The target was ribosomal RNA small subunit methyltransferase E from Bacillales, an enzyme that methylates ribosomal RNA. Its binding site spanned strands, loops and one helix, combining tyrosine rings with many acidic side chains.

Target sequence: MQRYFVKPEQMTENDVVITGEDVKHISKVVRLEPGSHIECLNNQGRRTHCRIRSVDKESVAADILEDIESSPELPVYAAVAQALIKGDNLDLVVQKGTELGARSFLLFAAGRSVVKWDSSKVEKKLQRLRKIAKEAAEQSGRQYIPDISYYASTRDMMEEASTYEASLYLDEETAKSGEHHAAADIFSSRPASILALIGPEGGISRDEAQALDQSGCRPVSLGPRILRSESASLYFLSALSYHYEILR

The starting design was a 70-residue minibinder that met this surface with two helices.

Starting sequence: MSRSQRVQTKRIKIKYYRLYNKMVKALREEAARLAAAGHRREHQRRLKAGIRRARKLVQRGQRRELRAVQ

Co-folded model of the target and the binder:
């Protein structure tokens, strides 16, 4: 059954109106008709089983048959602070990170990021990434589309990071020291919210690491092997899911 | 939205995310106890109804607090 996120104002108690690019997906790609069954979500936790009433050029109207009650979300509010990296790899982080349960992505221009975003193009890049997150959330059955925000520096991003009960960053010096269980200790404390900061290909600078340490963000490793930036993000979410949802 | 509003919005979202997860966890534990006692249809019915109530309470509270941030 196809899943479509709509804005909260598009869903009433009894019906839903779908607009935008999803109309073409319904009418031309999947070729659904009046009477077809779909799921609609309002990005505020409501998930509904719907029957299409009409398919028009610019809108699809559906009747809500029943609410679907499920809880697919991680039991911890997980954020990935991802330094800008090569575009295909950033797309992968957002797409697969959404599938793995990330609730928020904080994108930032780290000091050692090779990739730079032109300030005039930031909103277009964010809109593209938000579409990737929406589609991944629909495909994976999430109740929320992860938030995606952009910060022009690590320091600017750290202000939002202060809202998280636990914050950690991946540190090559910690990995080299042989200390590999700090992240598991943080997970075991079961914070309500957790943020992992993942550096760019060139890593986090010494000045950035010092600022992160002073803010209370803890240096950790994700094991003895060197992980690429995009791999580290996905590993963090996988390990978090294993710890909270699978491990006894 | 201002910087202060973004931070406060995030804190509200985290608060209600945690509250909902706690409520659902408690409901699933109760459903498991009823299932172990042989009340199969009863435990599923109670779980579905309880999650619906929890979702509505969380949505109403979160919406109210988010409006106040403006």
């Amino acid at each position: 059954m196809q899943r479509y996120f709509v804005k909260p104002e598009q869903m009433t108690e009894n019906d839903v109106v779908i607009t935008g690019e999803d109309v073409k997906h319904i009418s031309k790609v999947v070729r659904l008709e009046p009477g077809s069954h779909i799921e609609c979500l309002n990005n505020q936790g409501r998930r509904t089983h719907c029957r299409i009433r009409s398919v028009d050029k610019e809108s699809v109207a559906a009747d809500i048959l029943e609410d679907i009650e499920s809880s697919p979300e991680l039991p911890v509010y997980a954020a990935v602070a991802q330094a800008l990296i090569k575009g295909d790899n950033l797309d992968l982080v957002v797409q697969k990170g959404t599938e793995l349960g990330a609730r928020s992505f904080l994108l930032f221009a780290a000091g050692r990021s090779v990739v730079k975003w032109d300030s005039s193009k930031v909103e277009k890049k964010l809109q593209r990434l938000r579409k990737i997150a929406k589609e991944a959330a629909e495909q994976s059955g999430r109740q929320y589309i992860p938030d995606i925000s952009y910060y022009a520096s690590t320091r600017d991003m750290m202000e939002e990071a202060s809202t998280y009960e636990a914050s950690l960053y991946l540190d090559e010096e910690t990995a080299k020291s042989g200390e590999h269980h700090a992240a598991a200790d943080i997970f075991s404390s079961r914070p309500a919210s957790i943020l992992a900061l993942i550096g760019p290909e060139g890593g986090i600078s010494r000045d950035e690491a010092q600022a992160l340490d002073q803010s209370g963000c803890r240096p950790v490793s994700l094991g003895p092997r060197i992980l690429r930036s995009e791999s580290a993000s996905l590993y963090f979410l996988s390990a978090l899911s294993y710890h909270y949802e699978i491990l006894r | 939205m201002s910087r202060s509003q973004r931070v406060q919005t995030k804190r509200i979202k985290i608060k209600y995310y945690r509250l909902y997860n706690k409520m659902v966890k408690a409901l699933r534990e109760e459903a498991a106890r009823l299932a172990a006692a042989g009340h199969r249809r009863e435990h599923q019915r109670r779980l579905k109804a309880g999650i619906r109530r929890a979702r509505k309470l969380v949505q109403r509270g979160q919406r109210r607090e988010l409006r106040a941030v403006q």

All structures, and each change's effect on binding, were computed rather than measured. Every variant was built on the running best, initially the starting design, and compared with it. All changes were in the binder.

## Variant 1: three basic residues

The first variant combined p.Arg3Lys, p.Lys10His and p.Lys48His. Arg3 had formed a salt bridge with target Glu159, Lys10 with target Asp147 and Glu160, and Lys48 with target Glu66. Predicted affinity was far lower, and no reliable binding pose emerged. Histidine is mostly neutral, so lost charge pairing was a plausible cause, though no single change could be blamed.

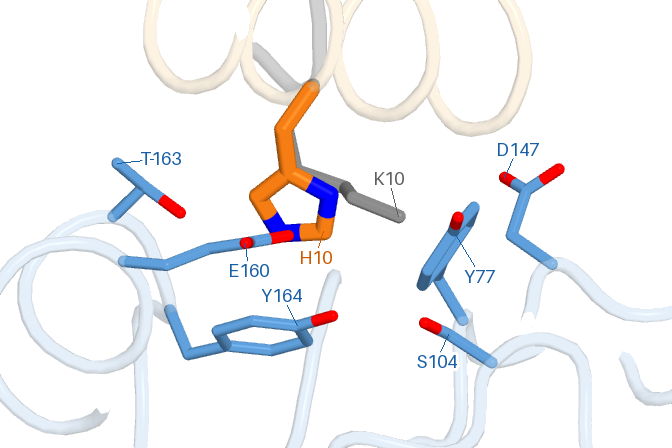
The p.Lys10His change near target Tyr77, Asp147 and Glu160, with the old side chain gray, the new one orange and target residues blue. Dashes in these pictures mark polar contacts in a single prediction; the text goes by what most predictions agree on, which may be fewer bonds.

## Variant 2: along the first helix

Next came p.Lys10Tyr, p.Tyr20Ser and p.Arg28Leu. Besides its salt bridges, Lys10 had hydrogen-bonded to target Tyr77 and Ser104. Tyr20 had grazed target Ser70 and Ser71, and Arg28 had hydrogen-bonded to the latter. The result was far lower predicted affinity, with the binder's placement uncertain. Removing the charge at position 10 may again have contributed.

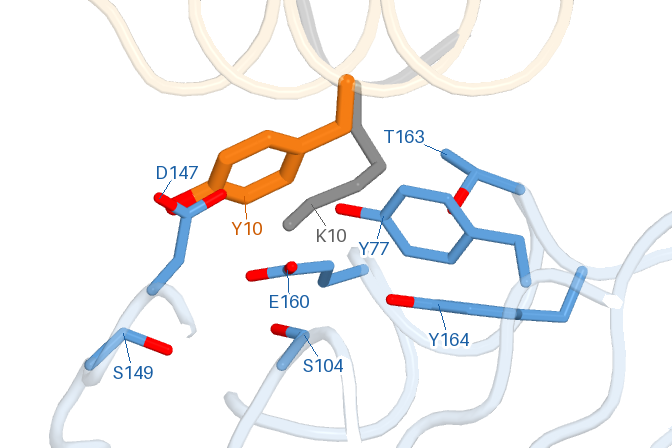
The p.Lys10Tyr change, overlaid on the earlier pose, near target Tyr77, Asp147 and Glu160.

## Variant 3: position 52

On the second helix, p.Arg52Lys replaced an arginine that rested against target Glu69. Predicted affinity was about the same, and the change was not kept. Lysine made the same contact, probably because it too is long and positively charged.

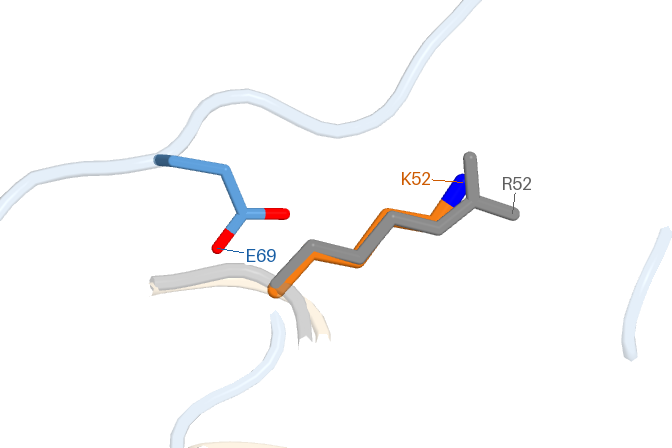
The p.Arg52Lys change beside target Glu69.

## Variant 4: both helices

Here p.Arg52Lys returned with p.Tyr17Arg and p.Gln59Asn. Tyr17 had nestled among target Glu73, Leu74, Val76, Tyr77 and Arg103, while Gln59 had hydrogen-bonded to the backbone of target Gln44. Predicted affinity came out far lower, without a dependable pose. Since Lys52 alone had been tolerated, suspicion fell on the other two changes, one of which put a positive charge near target Arg103.

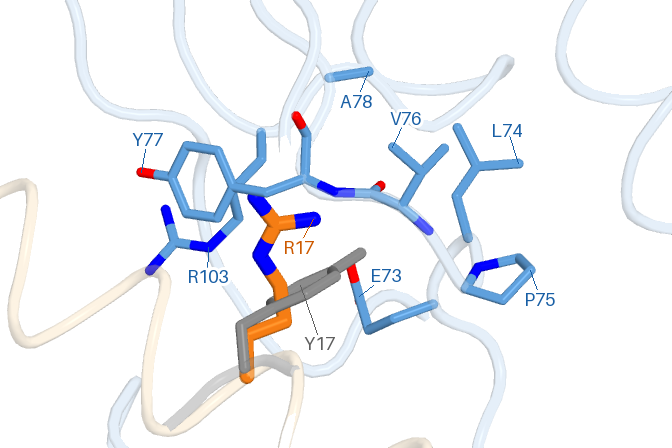
The p.Tyr17Arg change, overlaid on the earlier pose, near target Val76, Tyr77 and Arg103.

## Variant 5: a charge reversal

The change p.Glu30Arg reversed the charge of a first-helix residue with no lasting target contact. It left predicted affinity essentially unchanged and was set aside. Binder Lys48 gained a contact with target Glu69, but Arg30 found no steady partner, which likely explained the indifference.

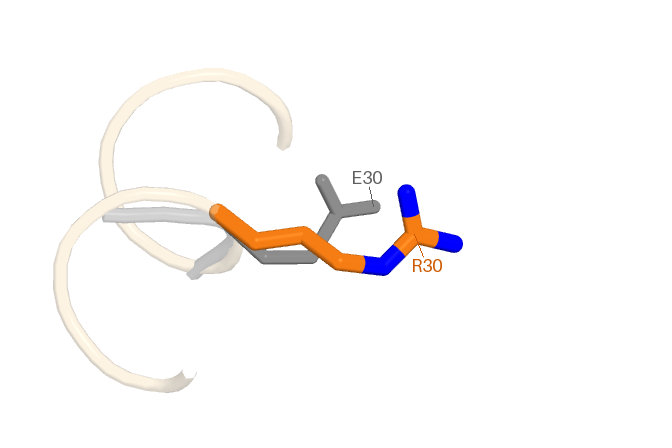
The p.Glu30Arg change, with no target residue close enough to draw.

## Variant 6: positions 10, 51 and 52

This variant carried p.Lys10Arg, p.Ile51Leu and p.Arg52Gln. Lys10 had bridged target Asp147 and Glu160, and the other two residues had leaned on target Glu69. Predicted affinity was higher, making this the running best.

Arg10 kept the salt bridge to target Glu160 and hydrogen-bonded to its backbone and to target Tyr151 and Tyr164. Leu51 and Gln52 still touched target Glu69. Arginine's broad, charged tip can donate hydrogen bonds to several partners, which may have helped, although its effect was not isolated.

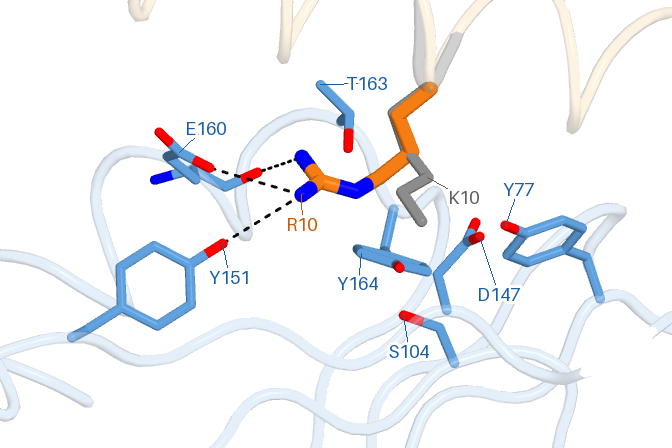
The p.Lys10Arg change among target Tyr151, Glu160 and Tyr164.

## Variant 7: positions 14, 18 and 55

The changes were p.Ile14Phe, p.Arg18Val and p.Arg55Asn. Ile14 had sat against target Tyr77, Tyr164 and Ser193. Arg18 had paired with target Glu165, and Arg55 with target Asp67 and Glu69. Predicted affinity was much lower, and the complex could not be modelled with confidence. A bulky ring may have crowded the tyrosines, compounding the loss of salt bridges.

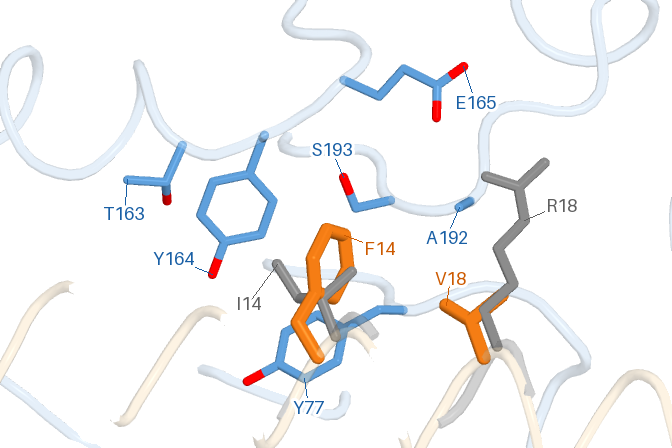
The p.Ile14Phe and p.Arg18Val changes near target Tyr77, Tyr164, Glu165 and Ala192.

## Variant 8: positions 3, 7 and 28

This set comprised p.Arg3Asn, p.Val7Tyr and p.Arg28Leu. Arg3 had paired with target Glu159, while Val7 and Arg28 had only brushed target Thr163 and Ser71, respectively. The variant had far lower predicted affinity. With no trustworthy pose, the cause stayed open, though tyrosine might have been too large for position 7.

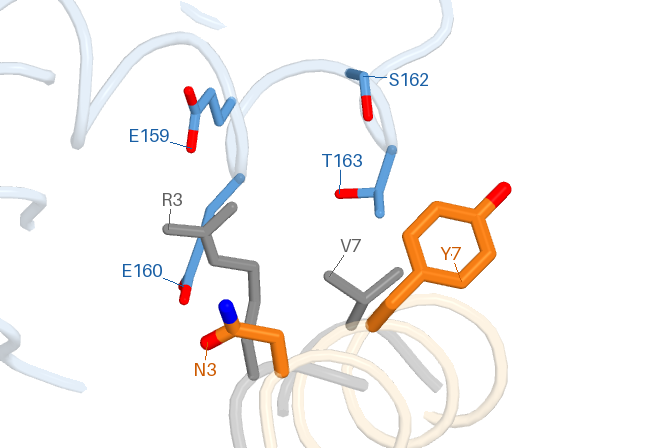
The p.Arg3Asn and p.Val7Tyr changes, overlaid on the earlier pose, near target Glu159 and Thr163.

## Variant 9: the hydroxyl at 17

Alone, p.Tyr17Phe removed the hydroxyl from a residue that hydrogen-bonded to the backbone of target Leu74. Predicted affinity was lower, so tyrosine stayed. Phe17 lay against target Pro75, Val76 and Tyr77 without that bond. Binder Asn21 lost contact with target Pro75, and binder Arg10 shifted from target Tyr151 toward Tyr77 and Ser104. In this setting, the new packing apparently did not offset the losses.

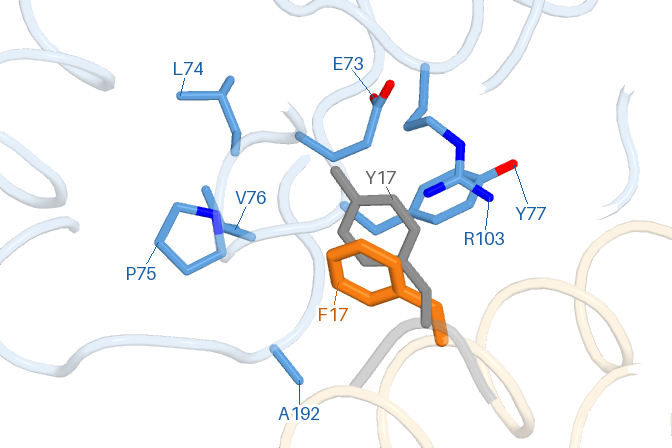
The p.Tyr17Phe change near target Leu74, Pro75, Val76 and Tyr77.

## Variant 10: positions 17, 48 and 59

Then p.Tyr17Asn was combined with p.Lys48Gln and p.Gln59Met. Tyr17 had lain along the target loop around Leu74, Lys48 had skimmed target Glu66 and Glu69, and Gln59 had bonded to target Gln44. Predicted affinity ended up far lower.

Asn17 preserved the hydrogen bond to target Leu74 but none of the ring's packing, while Gln48 and Met59 made little contact. That bond alone seemed a poor substitute for a ring, although all three changes could have mattered.

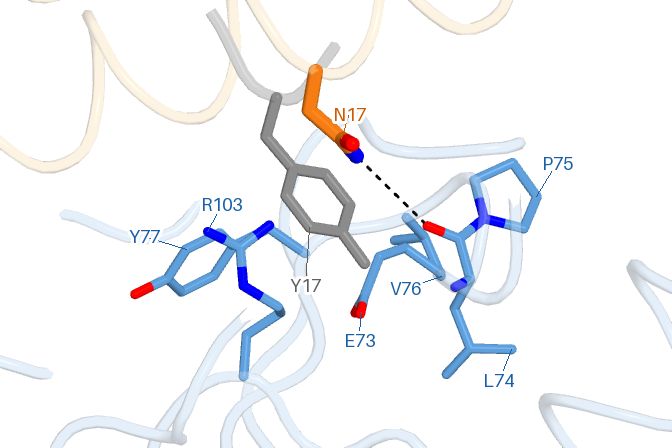
The p.Tyr17Asn change near target Leu74, Tyr77 and Arg103.

## Variant 11: positions 3, 18 and 52

This variant introduced p.Arg3Leu, p.Arg18Ile and p.Gln52Arg. Arg3 and Arg18 had formed salt bridges with target Glu159 and Glu165, and Gln52 had touched target Glu69. Higher predicted affinity carried all three into the running best.

Leu3 settled against target Tyr151 and Glu159, Ile18 met target Ala192, and Arg52 only grazed target Glu69. Nearby, binder Arg6 gained contacts with target Tyr150 and Tyr151, as did binder Val7 with target Glu159. Closer packing at the start of the helix may have outweighed the lost salt bridges.

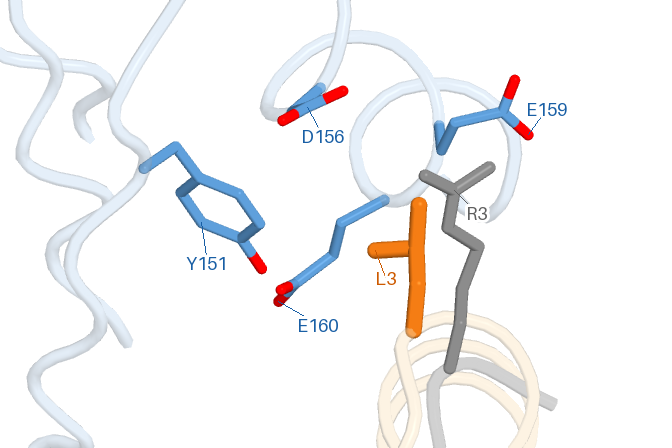
The p.Arg3Leu change near target Tyr151, Asp156 and Glu159.

## Variant 12: position 6

The change p.Arg6Lys altered a residue that hydrogen-bonded to the backbone of target Tyr150 and rested on target Tyr151. Predicted affinity held about level, and arginine was retained. Lysine reproduced both contacts, suggesting that either long, basic side chain could serve.

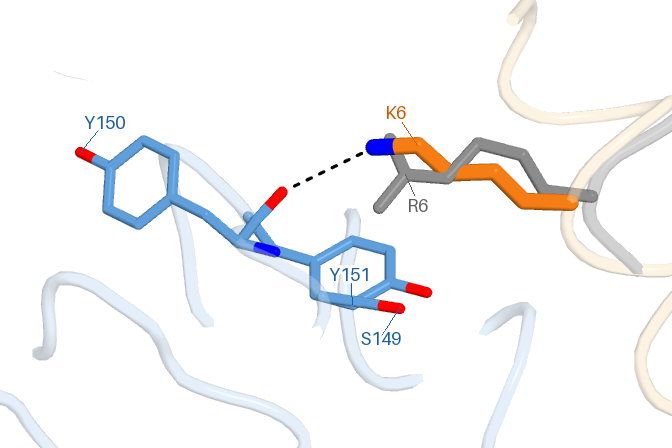
The p.Arg6Lys change beside target Ser149, Tyr150 and Tyr151.

## Variant 13: positions 6, 48 and 55

Next were p.Arg6His, p.Lys48His and p.Arg55Met. Arg6 had engaged target Tyr150 and Tyr151, Lys48 had lightly touched the acidic patch around target Asp67, and Arg55 had bridged target Asp67 and Glu69. Together they gave lower predicted affinity.

His6 lost steady contact, His48 leaned on target Glu69, and Met55 kept packing against target Gly45 and Arg46 but had no salt bridges. A new bridge from binder Arg28 to target Glu69 apparently could not make up for these losses.

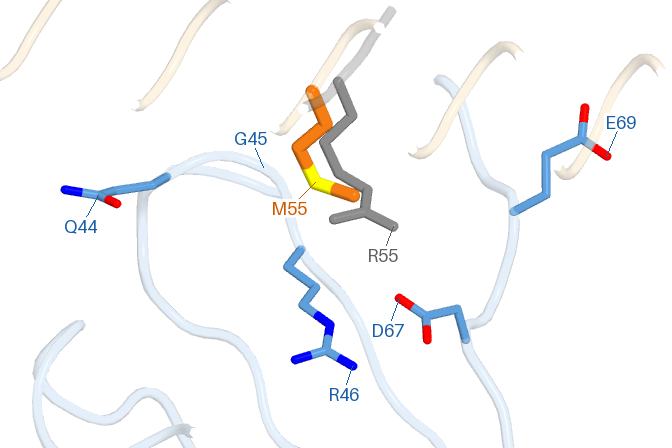
The p.Arg55Met change near target Gly45, Arg46, Asp67 and Glu69.

## Variant 14: an isomer at 14

With p.Ile14Leu, the branch point moved in a side chain that touched target Tyr77, Thr163 and Tyr164. Predicted affinity was lower. Leu14 still met both tyrosines but touched target Ser193 instead of Thr163, and binder Leu3, Arg6 and Val7 all lost packing. The different shape may have nudged the start of the helix away.

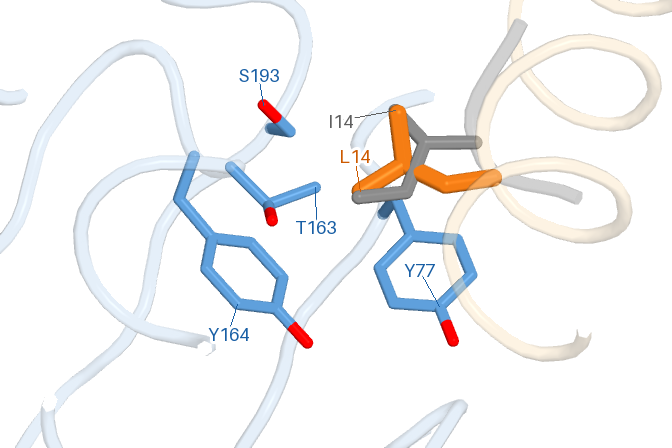
The p.Ile14Leu change among target Tyr77, Thr163, Tyr164 and Ser193.

## Variant 15: the middle of the first helix

Here p.Ile14Leu was joined by p.Tyr17Arg and p.Ile18Leu. Ile14 and Tyr17 had both contacted target Tyr77, and Ile18 had rested on target Ala192. Predicted affinity was far lower, with no convincing pose. Leu14 had already been unfavorable alone, and replacing the ring with a charge near target Arg103 probably added to the cost.

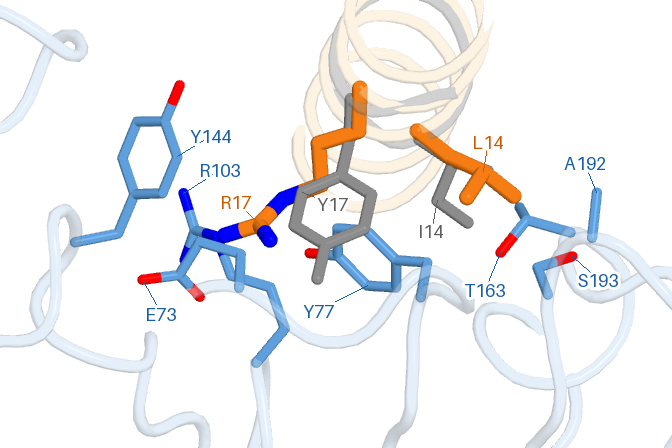
The p.Tyr17Arg and p.Ile14Leu changes, overlaid on the earlier pose, near target Tyr77, Arg103 and Thr163.

## Variant 16: position 17 again

The change p.Tyr17Phe was now made in the design from variant 11. Tyr17 still bonded to the backbone of target Leu74 and touched target Glu73, Val76, Tyr77 and Arg103. This time predicted affinity was higher, and Phe17 entered the running best.

The ring lay against target Pro75, Val76 and Tyr77 and, unlike in variant 9, kept contact with target Arg103. Binder Arg10 also gained packing against target Thr163. The intervening changes at positions 3, 18 and 52 may have seated the binder so that a plain ring fitted better.

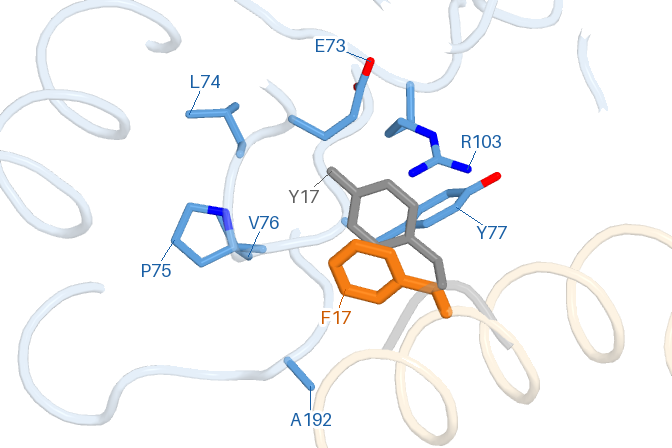
The p.Tyr17Phe change near target Pro75, Val76, Tyr77 and Arg103.

## Variant 17: positions 10, 13 and 57

This variant combined p.Arg10Gly, p.Lys13Pro and p.Leu57Glu. Arg10 had bridged target Asp147 and Glu160, Lys13 had also paired with that aspartate, and Leu57 had made no persistent contact. Much lower predicted affinity followed, and no pose was credible. Glycine and proline removed both positive charges and probably destabilized the helix too.

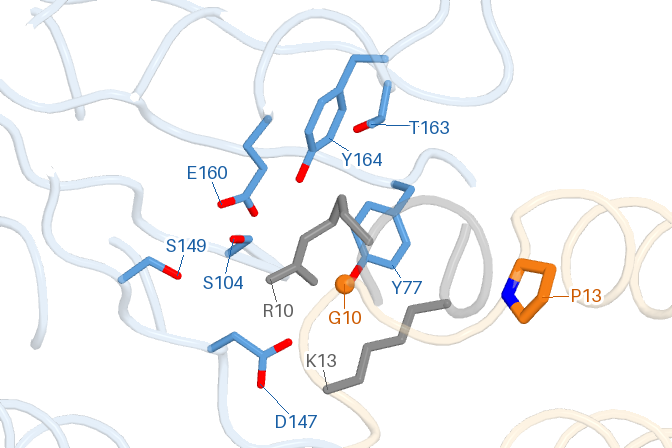
The p.Arg10Gly and p.Lys13Pro changes, overlaid on the earlier pose, near target Tyr77, Asp147 and Glu160.

## Variant 18: histidine at 52

The change p.Arg52His replaced an arginine that now formed a salt bridge with target Glu13. Predicted affinity scarcely moved, so the running best stood. His52 touched and hydrogen-bonded to target Glu69, perhaps trading one modest interaction for another.

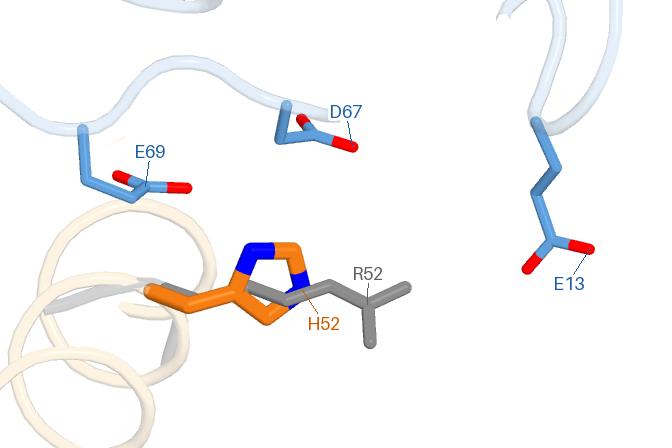
The p.Arg52His change near target Glu13, Asp67 and Glu69.

## The overall best

The best design was variant 16: MSLSQRVQTRRIKIKYFILYNKMVKALREEAARLAAAGHRREHQRRLKAGLRRARKLVQRGQRRELRAVQ

It differed from the start by p.Arg3Leu, p.Lys10Arg, p.Tyr17Phe, p.Arg18Ile and p.Ile51Leu. Its predicted affinity was far higher than the starting design's, and its interface was modelled with confidence.

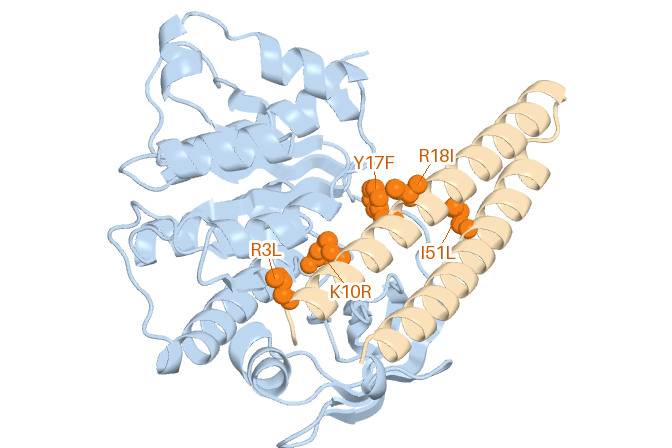
The whole final complex, with the target pale blue, the binder pale orange and side chains that differ from the start as orange spheres.

## What the predictions favored

The predictions favored an interface centered on binder positions 10, 14 and 17, all touching target Tyr77. Position 10 suited a long, positive side chain reaching target Asp147 and Glu160, supported by binder Lys13. Position 14 preferred isoleucine even over leucine. Position 17 suited an aromatic ring, with the choice between tyrosine and phenylalanine depending on the rest of the binder.

Around that center, the best design had aliphatic residues at 3 and 18, although these were never tested separately. Arginine or lysine served at 6, and binder Arg55 paired with target Asp67 and Glu69. Positions 30 and 52 tolerated the single changes tried.

The predictions argued against removing the charge at 10, replacing the ring at 17 with a polar side chain, adding bulk at 7 or 14, neutralizing 55, and putting glycine or proline in the first helix. Those warnings came from combined changes, so each was less certain than the preference for isoleucine at 14.